User: What surface does this nanobody cover on its target, a nuclear transport factor 2 family protein from Myxococcia?

Target: MAGEDRMDLLDFQDLFRATDEGNGERLSKYLHADLELNLPGVEGVDEPSDRQDYLAFLTESNRFREQRHERTEHLPTHIKIEGSFVAVRGFLKITLPAQPDQYHPYTDLLKLHQGQIIEYNIGYDI

Starting nanobody: QVQLQESGGGLVQAGGSLRLSCAASGNNFIIFRMGWYRQAPGKEREFVAGISRSRSANYADSVKGRFTISRDNAKNTVYLQMNSLKPEDTAVYYCAVNAFNTRNSYNAYAYWGQGTQVTVSS

Computed backbone of the complex, before any changes:
């Protein structure tokens, strides 16, 4: 039963690579159909974002970063799994032409259901 | 900043129809999710309808089958067609959007219109 709610380290590596590459199709494998998503900075809107909103956000935001030659790399330093809940801490590396690389701490809080993310709270300090 | 301008509210008899519009404007923003909320006097604001950029729509149970949300991505405008209106639909209707700044594409923010009054008389 515990394995039904699990993602392993390879799954998280793939999740973060898909996110950094803006690959919505690859990312969608990890997202439950009933996903409730909270993005940084979204206040005053009572309805959480759903799976389609996140996939569209990912692809649109990545397109604009590509136009600026901006690259991201999620560098997780800690992944803690307690039952169906997962906490990830790390740094988001941001690369822009002719600028020093930036490293921003992030914390993600997730709830899993049957190996997919059903609650996703994304936290960047950017 | 994203600025939201609602229009189309007014007084209508029960059973009638109204079409609300909300145009979003601003520089350096991508508008992502758009929606309608309403607030009747003495009540909390409640969700009415939302629509994703890919035009996937969802509705509150109280309006399902009577209201239709749609959007024009080229004009950054969301519409709410309200049919078979009831006195219980009387409220100030607010447009809301989620948008991200194209110069900082890591965060999404919520923006709200000033609201438009809809009054349904019996």
């Amino acid at each position: 039963m515990a394995g039904e709610d699990r993602m392993d380290l390879l799954d998280f590596q793939d999740l973060f690579r898909a996110t950094d590459e803006g690959n919505g199709e690859r990312l969608s494998k990890y997202l439950h159909a009933d996903l409730e998503l909270n993005l940084p900075g979204v206040e005053g809107v009572d309805e959480p974002s759903d799976r389609q909103d996140y996939l569209a956000f990912l692809t649109e935001s990545n397109r604009f970063r590509e136009q600026r030659h901006e690259r991201t790399e999620h560098l997780p330093t800690h992944i803690k799994i307690e039952g169906s809940f997962v906490a990830v801490r790390g740094f988001l590396k941001i690369t822009l032409p002719a600028q020093p690389d930036q490293y921003h701490p992030y914390t993600d809080l997730l709830k899993l259901h049957q190996g997919q993310i059903i609650e996703y709270n994304i936290g960047y300090d950017i | 900043q994203v600025q939201l301008q609602e229009s189309g509210g007014g007084l209508v008899q029960a059973g009638g129809s109204l079409r609300l519009s909300c145009a979003a404007s601003g520089n350096n923003f991508i508008i992502f999710r758009m929606g309608w909320y309403r607030q009747a006097p003495g009540k909390e604001r409640e969700f009415v309808a939302g629509i994703s950029r890919s035009r996937s729509a969802n509705y509150a149970d109280s309006v399902k089958g009577r209201f239709t949300i749609s959007r024009d991505n080229a004009k950054n405008t969301v519409y709410l067609q309200m049919n078979s209106l009831k006195p219980e639909d009387t409220a100030v209707y607010y447009c809301a959007v989620n948008a991200f700044n194209t110069r900082n594409s890591y965060n999404a923010y919520a923006y709200w219109g000033q609201g438009t009054q809809v009054t349904v008389s019996s």

Reply: It covers a helical face running from target Asp53 past Phe57 and Phe64 to Arg68, a nonpolar patch around Leu92 and Ile94, and a loop around Pro40 and Val45. The binder's CDR1 lies against the helix, while CDR3 reaches all three areas. Numbering is sequential along each chain, with no antibody scheme. All structures and binding outcomes here are computed, and none comes from an assay.

User: With the starting design as the baseline, what does Asn58Ala do?

Reply: It gives a predicted loss. Binder Asn58, in CDR2, only grazes target Glu47, and the variant has no reliably modelled binding position. So faint a contact does not explain the result.

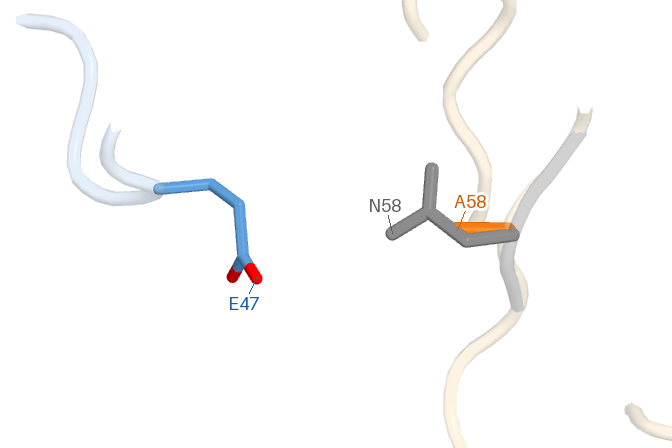
Asn58Ala overlaid on the baseline pose near target Glu47, with the old side chain gray, the new one orange and the target blue. Dashes in these pictures mark polar contacts in a single prediction; the text counts only contacts that most of the models share.

User: What about Thr102Leu, in CDR3?

Reply: Predicted binding is weaker. Binder Thr102 rests against target Phe64 and makes a backbone hydrogen bond to Arg68. Leucine is longer and lacks the hydroxyl, so it may fit this spot poorly, though its own contacts are uncertain.

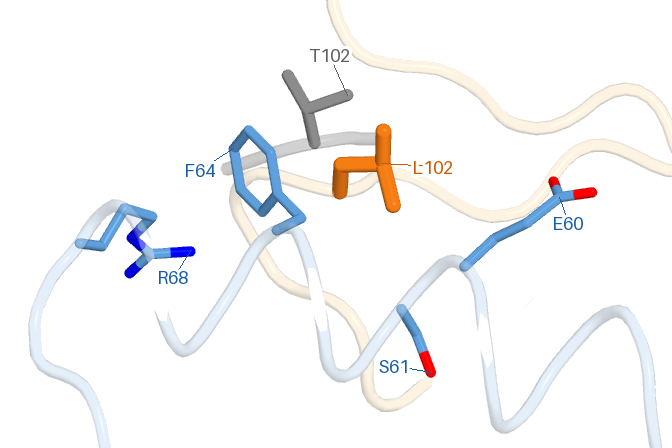
Thr102Leu beside target Glu60, Ser61, Phe64 and Arg68.

User: How does Phe100Tyr fare?

Reply: It is predicted to be damaging. In CDR3, Phe100 nestles among target Phe57, Glu60, Ser61 and Phe64. The variant cannot be placed with confidence, but the added hydroxyl plausibly crowds the site or is buried without a partner.

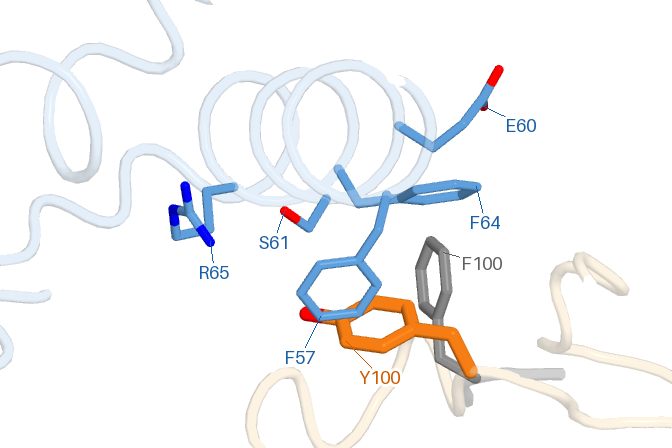
Phe100Tyr among target Phe57, Glu60, Ser61, Phe64 and Arg65.

User: And Thr102Val?

Reply: The predicted effect is negative, and it is unclear whether the contacts with target Phe64 and Arg68 survive. Valine nearly matches threonine in shape, so bulk alone cannot explain both this and the leucine result. Both remove the hydroxyl, which may support the binder's loop or interact with water.

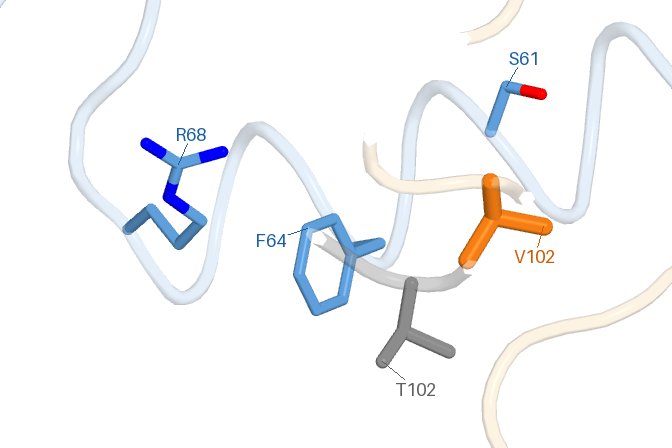
Thr102Val with target Ser61, Phe64 and Arg68.

User: What happens with Phe32His/Ser54Asn?

Reply: Predicted binding is reduced. Phe32 in CDR1 lies against target Asp53, Ala56 and Phe57, whereas Ser54 in CDR2 just brushes target Gln52. No dependable pose emerges for the variant. The more polar histidine may suit that patch less well, but the mutations cannot be judged separately.

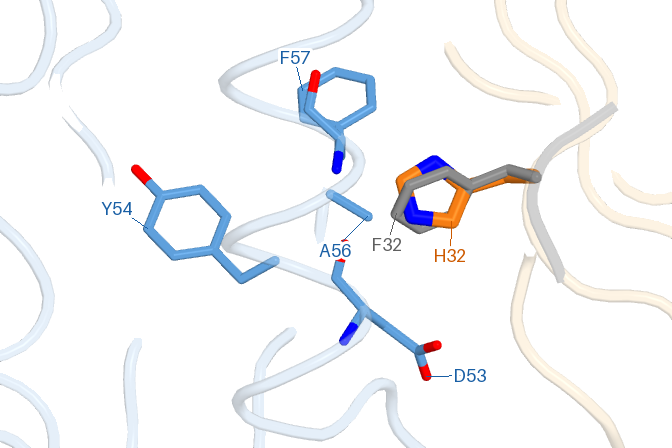
Phe32His overlaid near target Asp53, Tyr54, Ala56 and Phe57.

User: What does Tyr106Trp do?

Reply: It brings a predicted loss. Tyr106 in CDR3 fits against target Arg65, Glu70, Thr72, Leu92, Ile94 and Ile126, and hydrogen-bonds to Glu70. Tryptophan's placement is unresolved, but a larger ring with no hydroxyl probably cannot reproduce that combination.

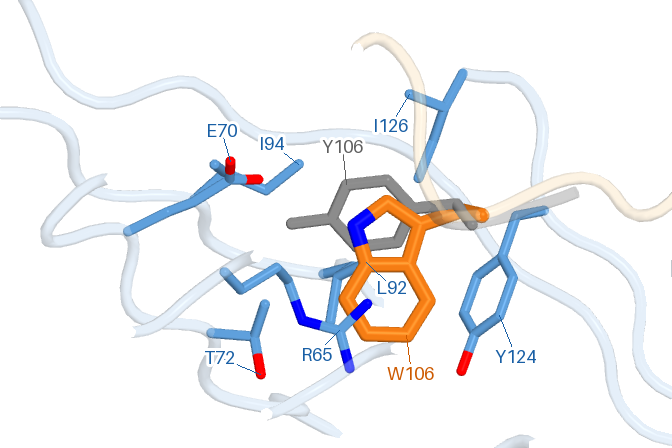
Tyr106Trp overlaid among target residues including Glu70, Leu92, Ile94 and Ile126.

User: How about Arg103Tyr?

Reply: This mutation is predicted to be tolerated, with binding essentially unchanged. Arginine and tyrosine alike only skim target Arg68, suggesting that this CDR3 side chain contributes little to the interface. The baseline keeps arginine.

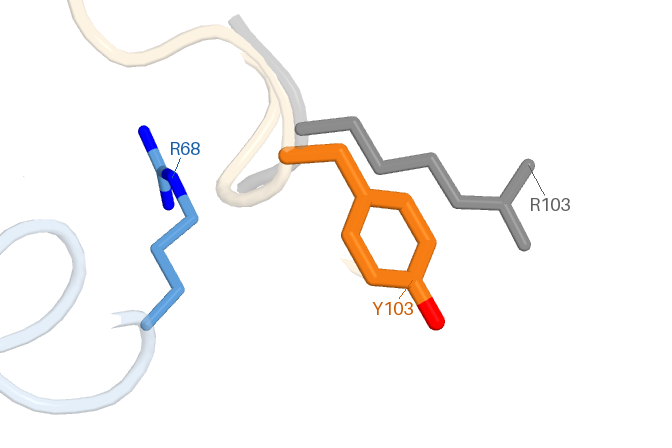
Arg103Tyr next to target Arg68.

User: And Ile30Val/Tyr109Gln?

Reply: Predicted binding is weaker. Ile30 in CDR1 leans on target Phe64, and Tyr109 in CDR3 lightly touches target Val42. Valine shortens a nonpolar side chain and glutamine removes a ring. Either could matter, and there is no trustworthy pose to help distinguish them.

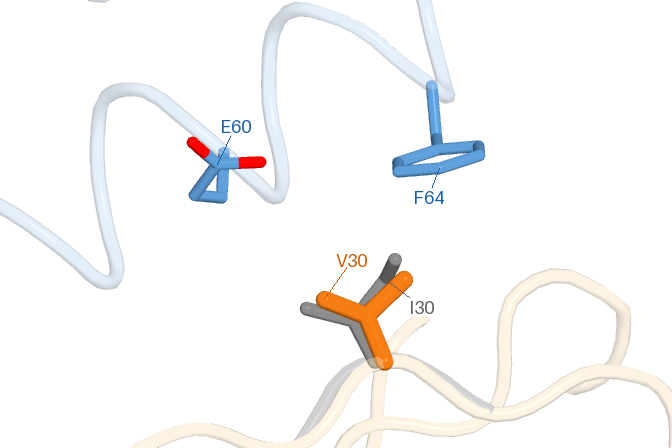
Ile30Val overlaid near target Glu60 and Phe64.

User: What is the effect of Tyr109Trp?

Reply: The predicted effect is negative, and the variant's binding position is uncertain. The tyrosine's marginal contact with target Val42 does not account for this, but keeping an aromatic ring appears insufficient.

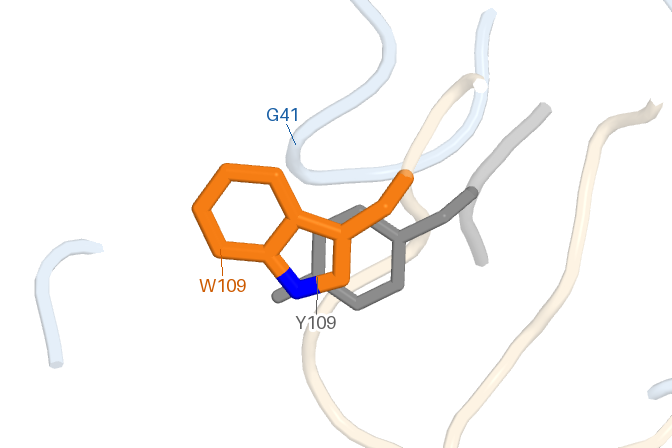
Tyr109Trp beside target Gly41.

User: How does Asn58Phe/Ser105Ala compare with the baseline?

Reply: The pair is predicted to be damaging. Ser105 in CDR3 sits against target Ser61, hydrogen-bonds to Arg65 and Arg68, and also bonds to Arg65 through the backbone. Alanine lacks the hydroxyl, a plausible cost. However, phenylalanine also adds bulk near target Glu47, and with the new contacts unresolved, neither mutation can be singled out.

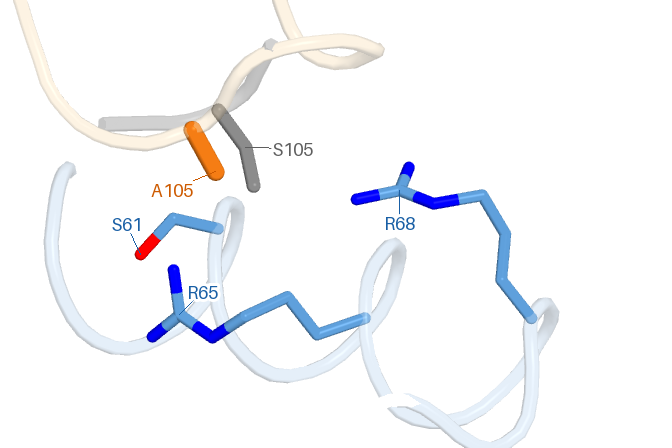
Ser105Ala with target Ser61, Arg65 and Arg68.

User: What about Thr102Pro/Ala110Glu?

Reply: Predicted binding is reduced, with no convincing pose. Proline removes the threonine hydroxyl and constrains the binder's backbone near target Phe64 and Arg68. Glutamate puts a charge where Ala110, also in CDR3, meets target Val45 in an acidic loop. Either change could be responsible.

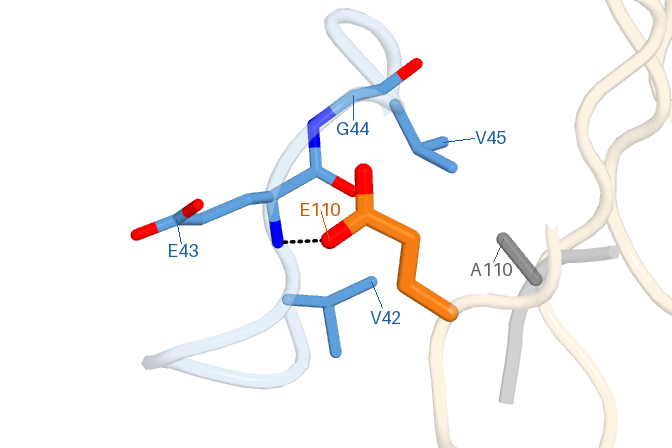
Ala110Glu beside target Val42, Glu43, Gly44 and Val45.

User: And Tyr109Ser?

Reply: This is a predicted loss, and serine's contacts cannot be assigned. Both larger and smaller replacements fare worse, although tyrosine hardly reaches target Val42. It may help shape CDR3, which the interface contacts would not reveal.

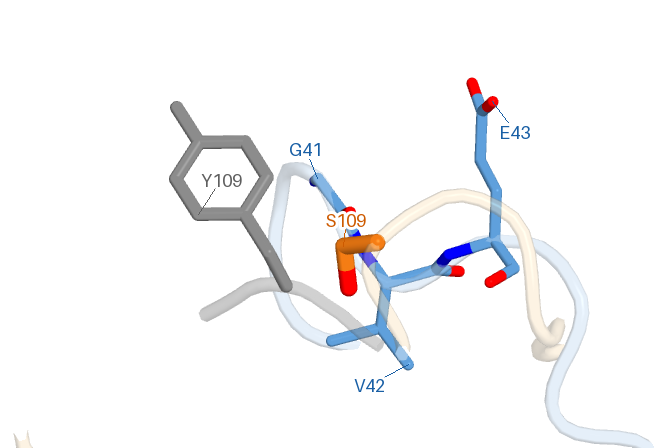
Tyr109Ser overlaid near target Gly41, Val42 and Glu43.

User: What happens with Ser52Tyr?

Reply: Predicted binding is improved. Binder Ser52, in CDR2, scarcely reaches target Gln52 and Asp53, whereas tyrosine hydrogen-bonds to the backbone of target Pro48. The pose also shifts. Binder Ile30 gains target Phe57, binder Phe32 trades Phe57 for Pro48 and Ser49, and binder Phe100 loses its packing against Glu60 and Ser61. Tyrosine's longer reach may underlie the gain, though the rearrangement could contribute. This variant becomes the baseline.

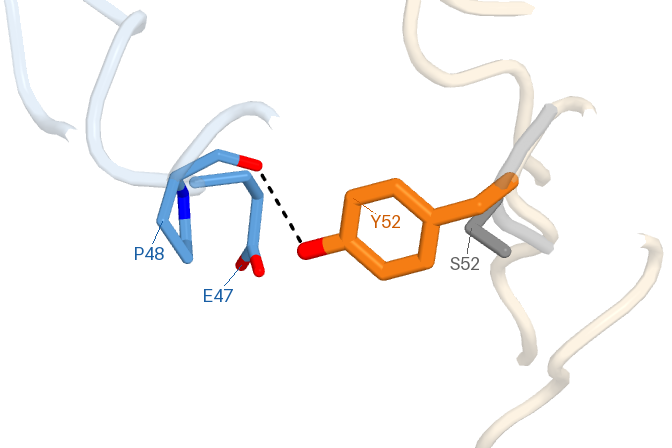
Ser52Tyr near target Glu47 and Pro48, with the earlier binder overlaid on the variant's pose.

User: How does Arg53Ser/Ala108Pro fare?

Reply: It gives a large predicted gain. In the baseline, Arg53 of CDR2 lies against target Asp53 and forms a salt bridge with it, while the replacement serine merely grazes target Glu60. Ala108 of CDR3 touches target Leu39 and makes backbone-to-backbone hydrogen bonds with Leu39 and Val42. Proline instead presses against target Leu39 and Phe57.

The pose moves again: binder Ile30 switches from target Phe57 to Phe64, and binder Phe32 leaves Pro48 and Ser49 for Ala56 and Phe57. Proline may fill a nonpolar gap and stiffen the loop, while serine may let CDR2 settle differently, but neither is tested alone. Both are carried into the baseline.

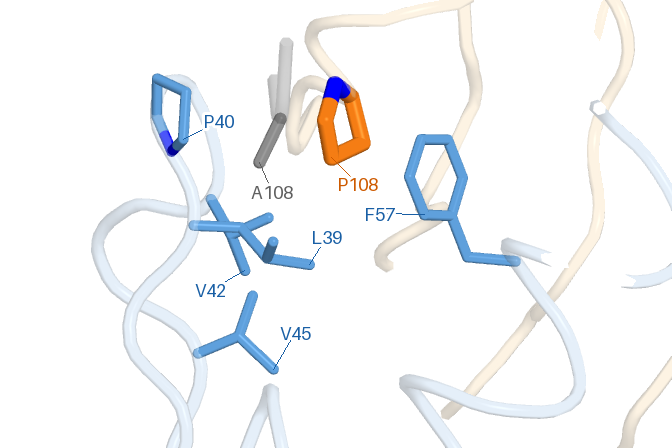
Ala108Pro among target Leu39, Pro40, Val42, Val45 and Phe57.

User: What does Arg33Thr/Ala110Met do?

Reply: Predicted binding is far weaker. Arg33 in CDR1 forms a salt bridge with target Asp53, which threonine cannot make. Binder Ala110 now only skims target Gly41, Val42, Glu43 and Val45, where methionine may be too bulky. The variant has no reliable pose, and the loss could come from either mutation or both.

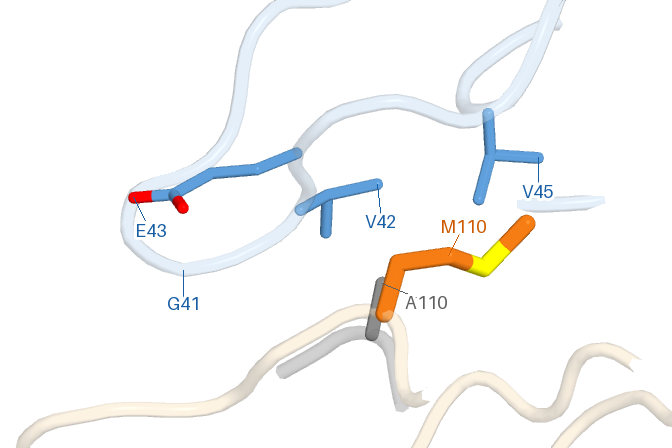
Ala110Met overlaid near target Gly41, Val42, Glu43 and Val45.

User: Which design comes out best overall?

Reply: The one carrying Ser52Tyr/Arg53Ser/Ala108Pro. Its predicted binding is far stronger than the starting design's, with moderate confidence in the modelled interface.

Final nanobody: QVQLQESGGGLVQAGGSLRLSCAASGNNFIIFRMGWYRQAPGKEREFVAGIYSSRSANYADSVKGRFTISRDNAKNTVYLQMNSLKPEDTAVYYCAVNAFNTRNSYNPYAYWGQGTQVTVSS

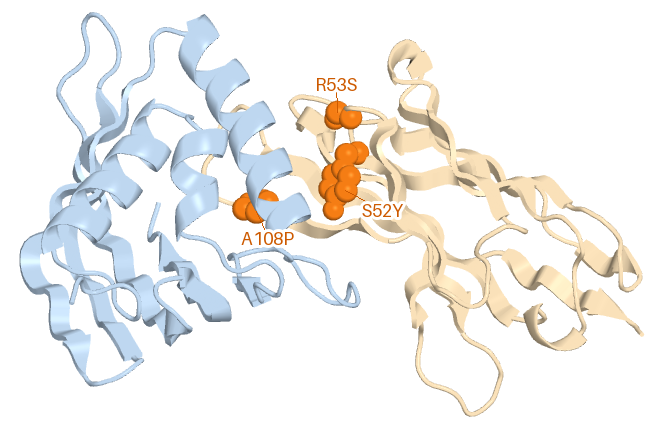
The whole complex, with the target pale blue, the binder pale orange and the Ser52Tyr/Arg53Ser/Ala108Pro side chains as orange spheres.

User: What does this target want from a binder?

Reply: The predictions favor nonpolar side chains over target Phe57 and Phe64, supplied by binder Ile30, Phe32 and Phe100. They also favor Pro108, which spans target Leu39 and Phe57, together with a small serine at binder position 53.

Polar contacts flank this core. At one end, target Asp53 takes a salt bridge from binder Arg33 and hydrogen bonds from Tyr52, whose ring now rests on target Gln52, Asp53 and Ala56. Binder Ser56 also bonds to Gln52. At the other end, hydroxyl-bearing residues are favored: binder Thr102 lies on target Phe64, Ser105 bonds to target Arg65, and Tyr106 bonds to target Glu70 while covering Leu92, Ile94 and Ile126.

The predictions argue against a hydroxyl on binder Phe100, leucine or valine at 102, tryptophan at 106 and, less certainly, large side chains at 110 or removing the charge at 33. Light contact does not guarantee freedom to mutate: binder Arg103 tolerates tyrosine, but every variant altering Asn58 or Tyr109 is a predicted loss.